# Mutating a minibinder against a SnoaL-like protein

The target is a SnoaL-like protein from Geodermatophilus.

Target sequence: MTVSEQHDPVAAYGAAWLATDEQDRRALLARAWAPDGVYCDPLDLVTGREALAAHIAATQASLAGGRVEVTGEPTRHHDSALFHWRITDASGATVLTGLDVVQFDDAGRIRRLTGFFDDAPAAS

Starting binder sequence: MSEEEEEQREADRRDVERVLRWMRAFAEEKERNIGLYERAVAAAEAGGGGEAERSRERARAYLQAVLFFEDAYEVNLARLEELLGRLAQ

Computed backbone of the complex, before any changes:
């Protein structure tokens, strides 16, 4: 992990979705996420780092070996960012895409994330 | 029943609700991709040359997604059976 990635909360958040070790995930969320930050997507709403770590682990277990990856570079302005993501199956084929809008706290960590699913998978 | 046992049963009930929500979402995504597949096949039959080939490529991708969401549904069904077995005790 580069120095730039250590200071990028979106990159640390994305890495938390790829982590399989719970201690590593928690360390990444401590860098990326406000202590009482709110995660909201169409299926779930959770608050705090512990609930989010549990949500990520449960989602990984529910996806039959699928992976959730942040894609491209975030678009940022002021205290907000927008980034895209995808879910891939075990072969690496994209099966779902979407985007998240996040707002940061004064320490630069994500205090709110609102996620959306796209209607159709992007062409791979 | 101990306080710890009651807390675990309540957590299991919440997990049943979560698992059912996920199963419904995966079933809906599977159905959506079946629809996308059917439209891609129709477009391939109506088109020619490169457009037909691109439509067939999309159709293959939609079937891959169908299989993925079916697998995800089955993972969650197995979890549901485990939870219901514990709650029946």
């Amino acid at each position: 992990m580069t120095v730039s990635e250590q200071h990028d909360p979106v990159a640390a958040y994305g890495a938390a979705w790829l982590a399989t070790d719970e201690q590593d995930r928690r360390a990444l969320l401590a860098r990326a996420w406000a202590p009482d930050g709110v995660y909201c997507d169409p299926l779930d709403l959770v608050t705090g780092r512990e609930a989010l770590a549990a949500h990520i682990a449960a989602t990984q277990a529910s996806l039959a070996g699928g992976r959730v990856e942040v894609t491209g570079e975030p678009t940022r302005h002021h205290d907000s960012a927008l980034f895209h993501w995808r879910i891939t199956d075990a072969s690496g084929a994209t099966v779902l895409t979407g985007l998240d809008v996040v707002q940061f706290d004064d320490a630069g960590r994500i205090r709110r994330l609102t996620g959306f699913f796209d209607d159709a998978p992007a062409a791979s | 029943m101990s306080e710890e046992e009651e807390e675990q049963r309540e957590a299991d009930r919440r997990d049943v609700e979560r698992v059912l929500r996920w199963m419904r979402a995966f079933a809906e995504e599977k159905e959506r991709n079946i629809g996308l597949y059917e439209r891609a096949v129709a477009a391939a039959e109506a088109g020619g040359g490169g457009e037909a080939e691109r439509s067939r490529e999309r159709a293959r991708a939609y079937l891959q997604a169908v299989l993925f969401f079916e697998d995800a549904y089955e993972v969650n069904l197995a979890r549901l059976e485990e939870l219901l077995g514990r709650l029946a005790q």

All structures and binding outcomes described here were predicted by computation, and none was measured.

## A72S

Binder residue A72, in helix 2, made only marginal contact with target residues S62 and A64. The A72S candidate was predicted to bind more tightly than the starting design and became the baseline. Serine formed a hydrogen bond to the backbone of target A64, and binder V75 gained packing against target S62. The hydroxyl probably helped by supplying a polar partner while adding little bulk.

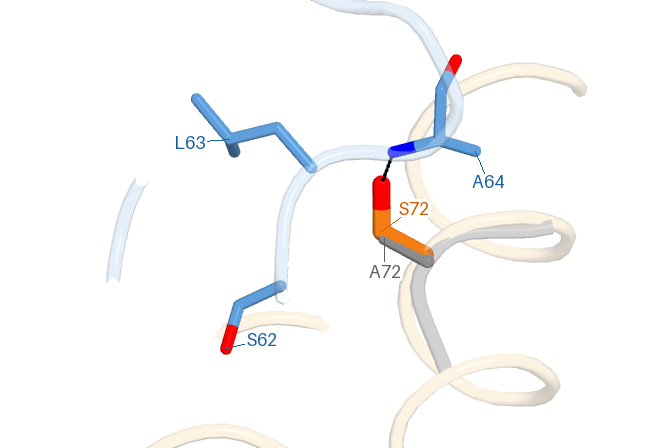
A72S beside target S62, L63 and A64, with the old side chain gray, the new one orange and target residues blue. Dashes in these pictures mark polar contacts in a single prediction; the text follows the consensus of the predictions, so the two can differ.

## N76Y

One turn farther along helix 2, binder N76 hydrogen-bonded to both the backbone and side chain of target S62. The predicted consequence of N76Y was greatly weakened binding. No reliable complex emerged, perhaps because a large ring could not reproduce the close polar fit of the short amide.

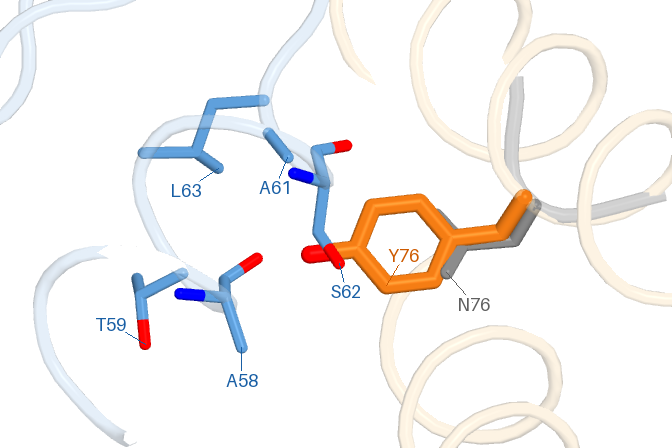
N76Y superimposed on the baseline pose, near target A61, S62 and L63.

## F26I + F68M

Binder F26, in helix 1, rested against target L63, while F68, in helix 2, contacted target L63, G66, I87, D89 and V95. With F26I + F68M, engagement with the target was expected to be severely impaired. The binder had no convincing placement. Both replacements were hydrophobic, suggesting that aromatic shape mattered, although either mutation could have been responsible.

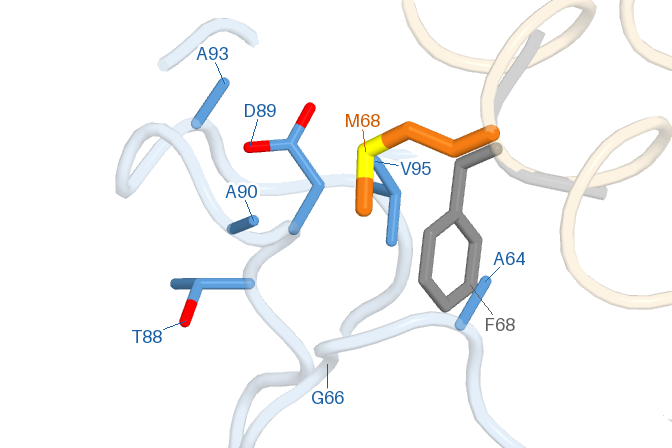
F68M overlaid on the baseline pose, near target G66, D89 and V95.

## S72N

The baseline's S72 hydrogen-bonded to the backbone of target A64. Incorporating S72N sharply reduced predicted affinity, and the binding mode became uncertain. Asparagine can also donate hydrogen bonds, but it may have been too large for a site that accommodated alanine and serine.

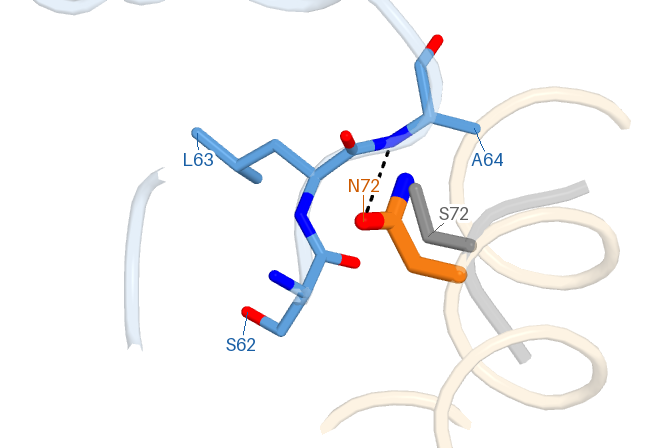
S72N beside target S62, L63 and A64.

## N33Q

Binder N33, in helix 1, only grazed target P121. Following N33Q, modelled binding was much reduced, with no dependable pose. The mutation kept the amide and added just one methylene group, and the sparse original contact did not explain so large an effect.

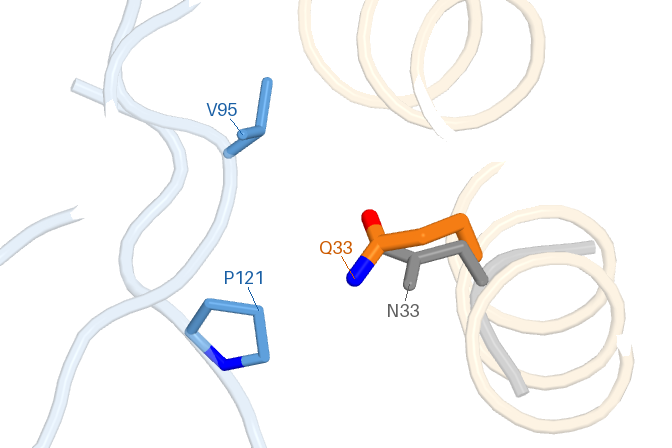
N33Q near target V95 and P121.

## R18E + R21Q

In binder helix 1, R18 lay at the fringe of target D44 and A58. Its neighbor R21 formed a salt bridge with target D44 and a hydrogen bond to the backbone of target L43. Put simply, R18E + R21Q was predicted to make the binder stick far less tightly. No credible complex was obtained. Removing two positive charges and placing a negative one near an aspartate was plausibly unfavorable, but the two contributions could not be separated.

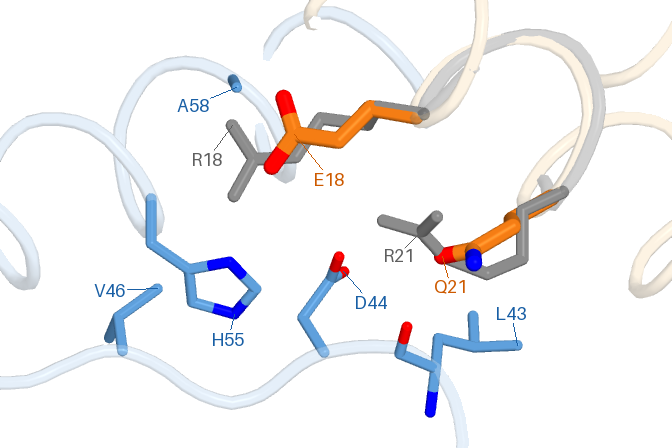
R18E + R21Q superimposed on the baseline pose, near target L43, D44 and A58.

## N76T

This mutation placed threonine where binder N76 made two hydrogen bonds to target S62. The N76T candidate was computed to bind far less tightly than the baseline and lacked a well-defined pose. Threonine is polar, but shorter and branched near the backbone. Together with the tyrosine result, this suggested a need for asparagine's particular reach and geometry.

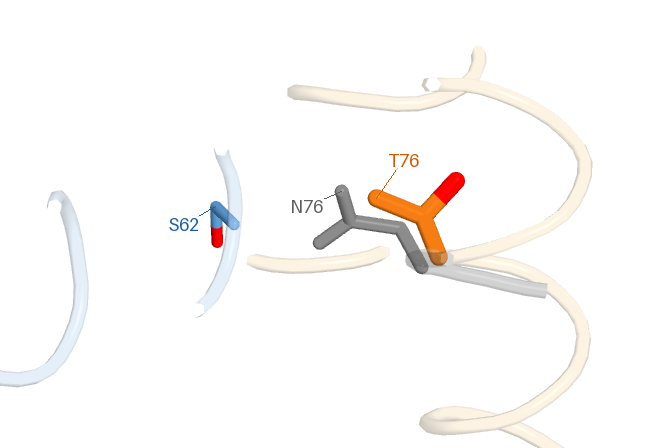
N76T overlaid on the baseline pose, beside target S62.

## R18M

Here binder R18, with its slight contacts to target D44 and A58, was changed alone. R18M resulted in much weaker predicted binding, and the binder could not be placed reliably. Methionine is long and flexible but uncharged, so arginine's attraction to target D44 may have mattered more than its light contacts implied.

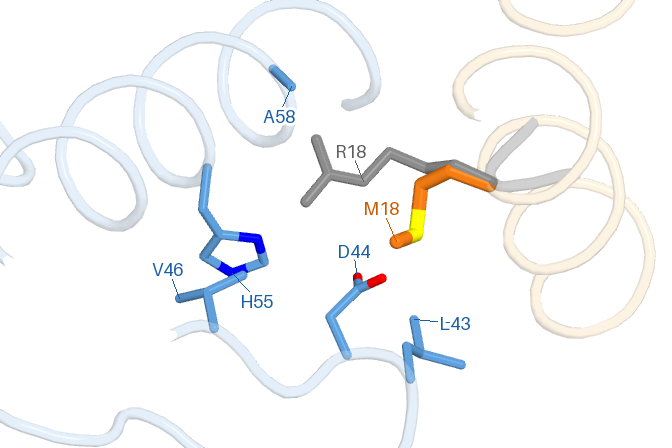
R18M superimposed on the baseline pose, near target D44, H55 and A58.

## R21P + F68Y

Binder R21 engaged target L43 and D44, and binder F68 lay against the largely nonpolar patch around target L63, I87 and V95. Once the binder took on R21P + F68Y, its computed engagement was badly impaired, leaving no trustworthy pose. Proline removes the salt-bridging group and tends to disrupt helices, while tyrosine might bury an unpartnered hydroxyl. Either could have accounted for the loss.

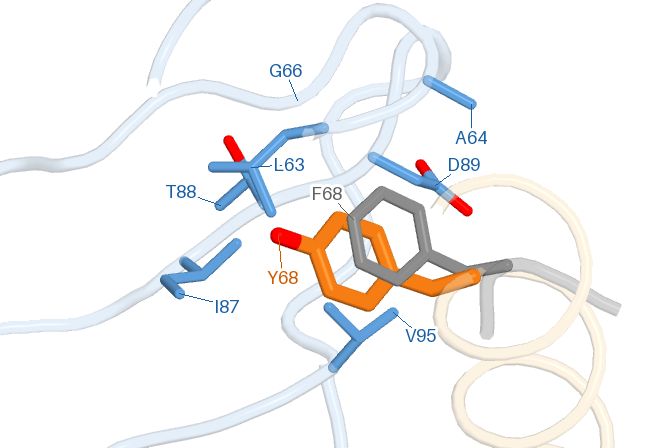
F68Y overlaid on the baseline pose, near target L63, I87 and V95.

## W22F

Binder W22, in helix 1, packed against target L43, A58, T59 and S62 and hydrogen-bonded to target D44. Incorporating W22F left predicted affinity about the same, so the baseline was retained. Phenylalanine kept the contacts with target A58, T59 and S62 but lost those with L43 and D44. Binder R18 gained packing on target A58, and binder N76 lost its hydrogen bond to the side chain of target S62. A smaller ring apparently sufficed, perhaps helped by the added R18 contact.

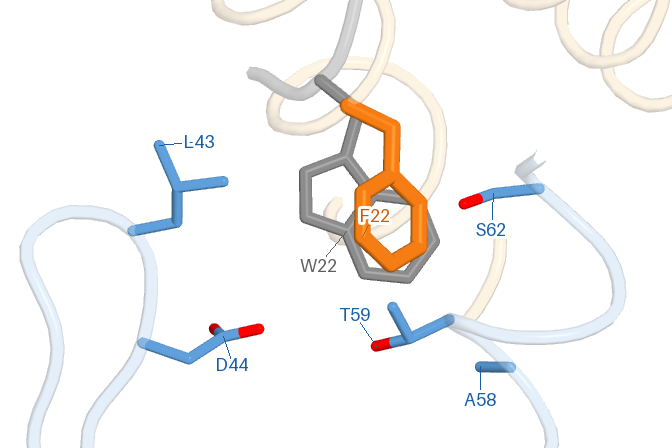
W22F among target L43, D44, A58, T59 and S62.

## N33S

Binder N33, which lightly touched target P121, was next shortened to serine. Following N33S, predicted binding was reduced, though less drastically than with glutamine. Serine just brushed target A120, and binder Q64 lost a hydrogen bond to target D89. Since both longer and shorter replacements fared worse, asparagine may have helped position the binder indirectly.

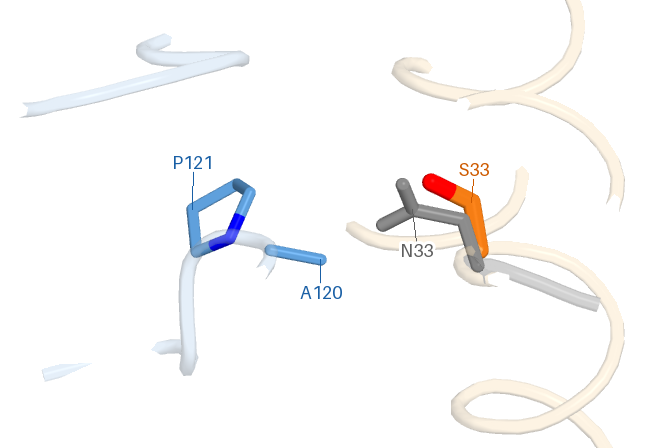
N33S near target A120 and P121.

## W22Y

Tyrosine now replaced binder W22, which had hydrogen-bonded to target D44 and contacted L43, A58, T59 and S62. In short, W22Y was predicted to make the binder stick more tightly, and it entered the baseline alongside A72S.

Y22 packed against target L43 and D44 and preserved the hydrogen bond to D44. The other packing contacts disappeared, as did the bond from binder N76 to the side chain of target S62. Tyrosine may have fitted best because it combined phenylalanine's smaller ring with a hydrogen bond donor, which tryptophan also offers.

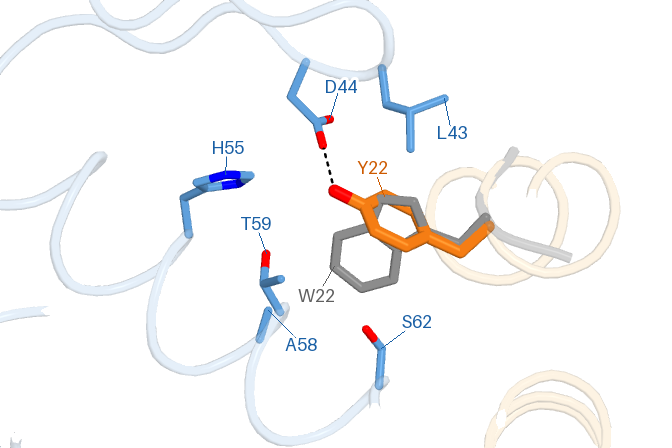
W22Y among target L43, D44, T59 and S62.

## E29Q

Binder E29, in helix 1, held a negative charge close to another on target D119. The E29Q candidate was predicted to bind about as tightly as the baseline and was not adopted. Glutamine removed the like-charge pairing and made faint contact with target L96 and F117. Any repulsion relieved was apparently too small to matter alone.

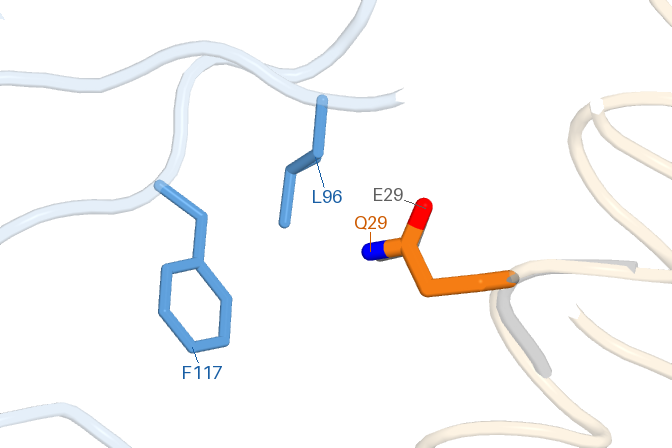
E29Q near target L96 and F117.

## A25G + F26L

In binder helix 1, A25 sat against target L43, and F26 against target S62 and L63. The computed consequence of A25G + F26L was greatly weakened binding, with no clear binding mode. Glycine removes a packing methyl group and destabilizes helices, and leucine lacks phenylalanine's flat face. Both may have loosened this stretch of the interface.

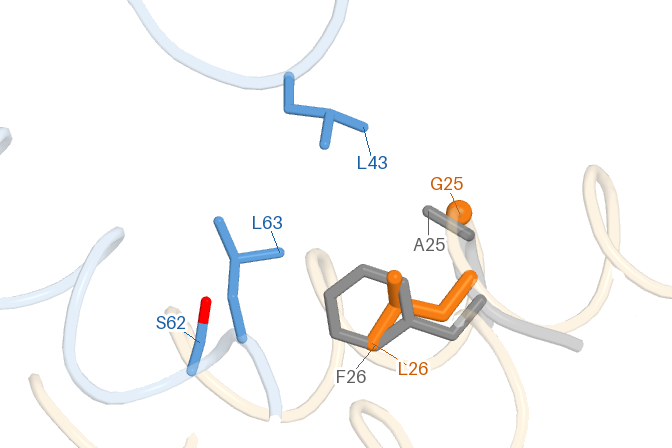
A25G + F26L superimposed on the baseline pose, near target L43, S62 and L63.

## E29Q + L67R

Binder E29 still lay near the like-charged target D119, while binder L67, in helix 2, had no persistent target contact. With E29Q + L67R, engagement was expected to be enhanced, and both mutations joined the baseline.

Q29 again skimmed target L96 and F117, and R67 made no lasting contact with the target. Because E29Q alone had been neutral, the gain seemed to require L67R, either by itself or in combination. The contacts did not explain it, although a more positive binder might suit this acidic target.

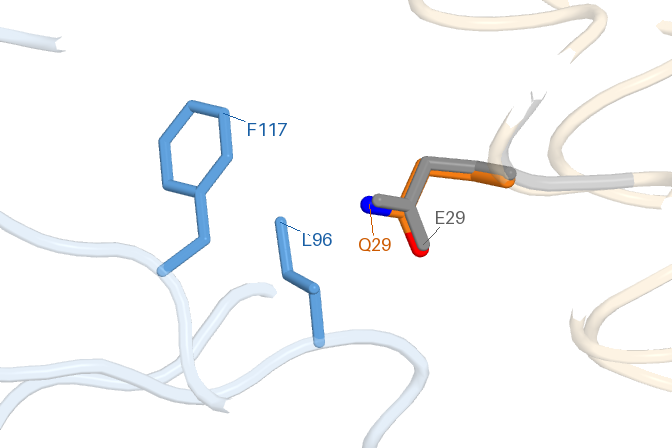
The E29Q mutation of this pair, near target L96 and F117.

## Q64E + F68L

In binder helix 2, Q64 hydrogen-bonded to target D89 and S91, and F68 contacted target L63, A64, G66, I87, D89 and V95. Incorporating Q64E + F68L cut predicted affinity severely, and no convincing complex remained. Glutamate could have repelled target D89, and leucine could have left the broad patch underfilled. Neither mutation was tested alone.

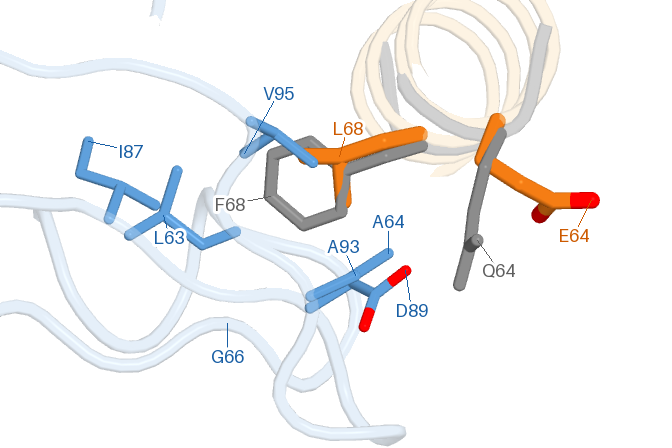
Q64E + F68L overlaid on the baseline pose, near target L63, I87, D89 and V95.

## The final design

The best design overall carried W22Y + E29Q + L67R + A72S. It was predicted to bind far better than the starting design, with a confidently modelled interface.

Final binder sequence: MSEEEEEQREADRRDVERVLRYMRAFAEQKERNIGLYERAVAAAEAGGGGEAERSRERARAYLQAVRFFEDSYEVNLARLEELLGRLAQ

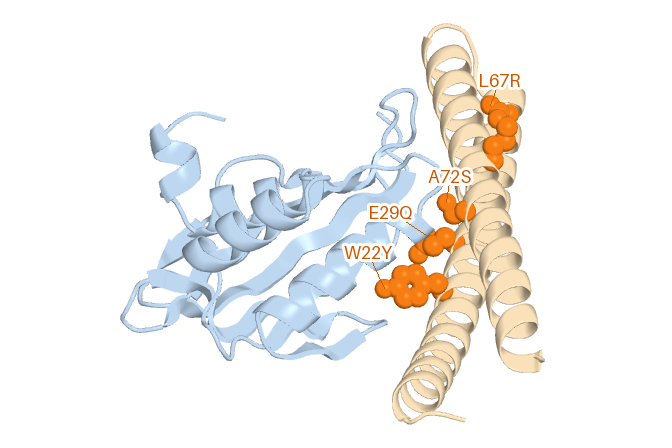
The whole final complex, with the target pale blue, the binder pale orange and side chains that differ from the start as orange spheres.

## What this target wants from a binder

Around target L43 and D44, the predictions favored positive charge and hydrogen bond donors from binder helix 1. In the final model, binder R18 and R21 both formed salt bridges with target D44, and Y22 hydrogen-bonded to it. Binder R18 also bonded to target H55 and T59, while A25 packed on target L43.

The nonpolar surface around target L63, I87 and V95 appeared to suit phenylalanine at binder positions 26 and 68, with binder Q64 bonding to nearby target D89 and S91. Every candidate altering these positions fared far worse, though always with two mutations at once.

Along the target backbone at S62 and A64, the predictions favored compact polar side chains, specifically asparagine at binder position 76 and serine at 72. They also favored keeping binder N33 and pairing Q29 with R67, for reasons the contacts left unclear.

The models argued against removing the charge of binder R18, enlarging S72, or replacing N33 or N76 even with other polar residues. More tentatively, they disfavored acidic side chains facing target D44 or D89, and proline or glycine within the contact face of helix 1.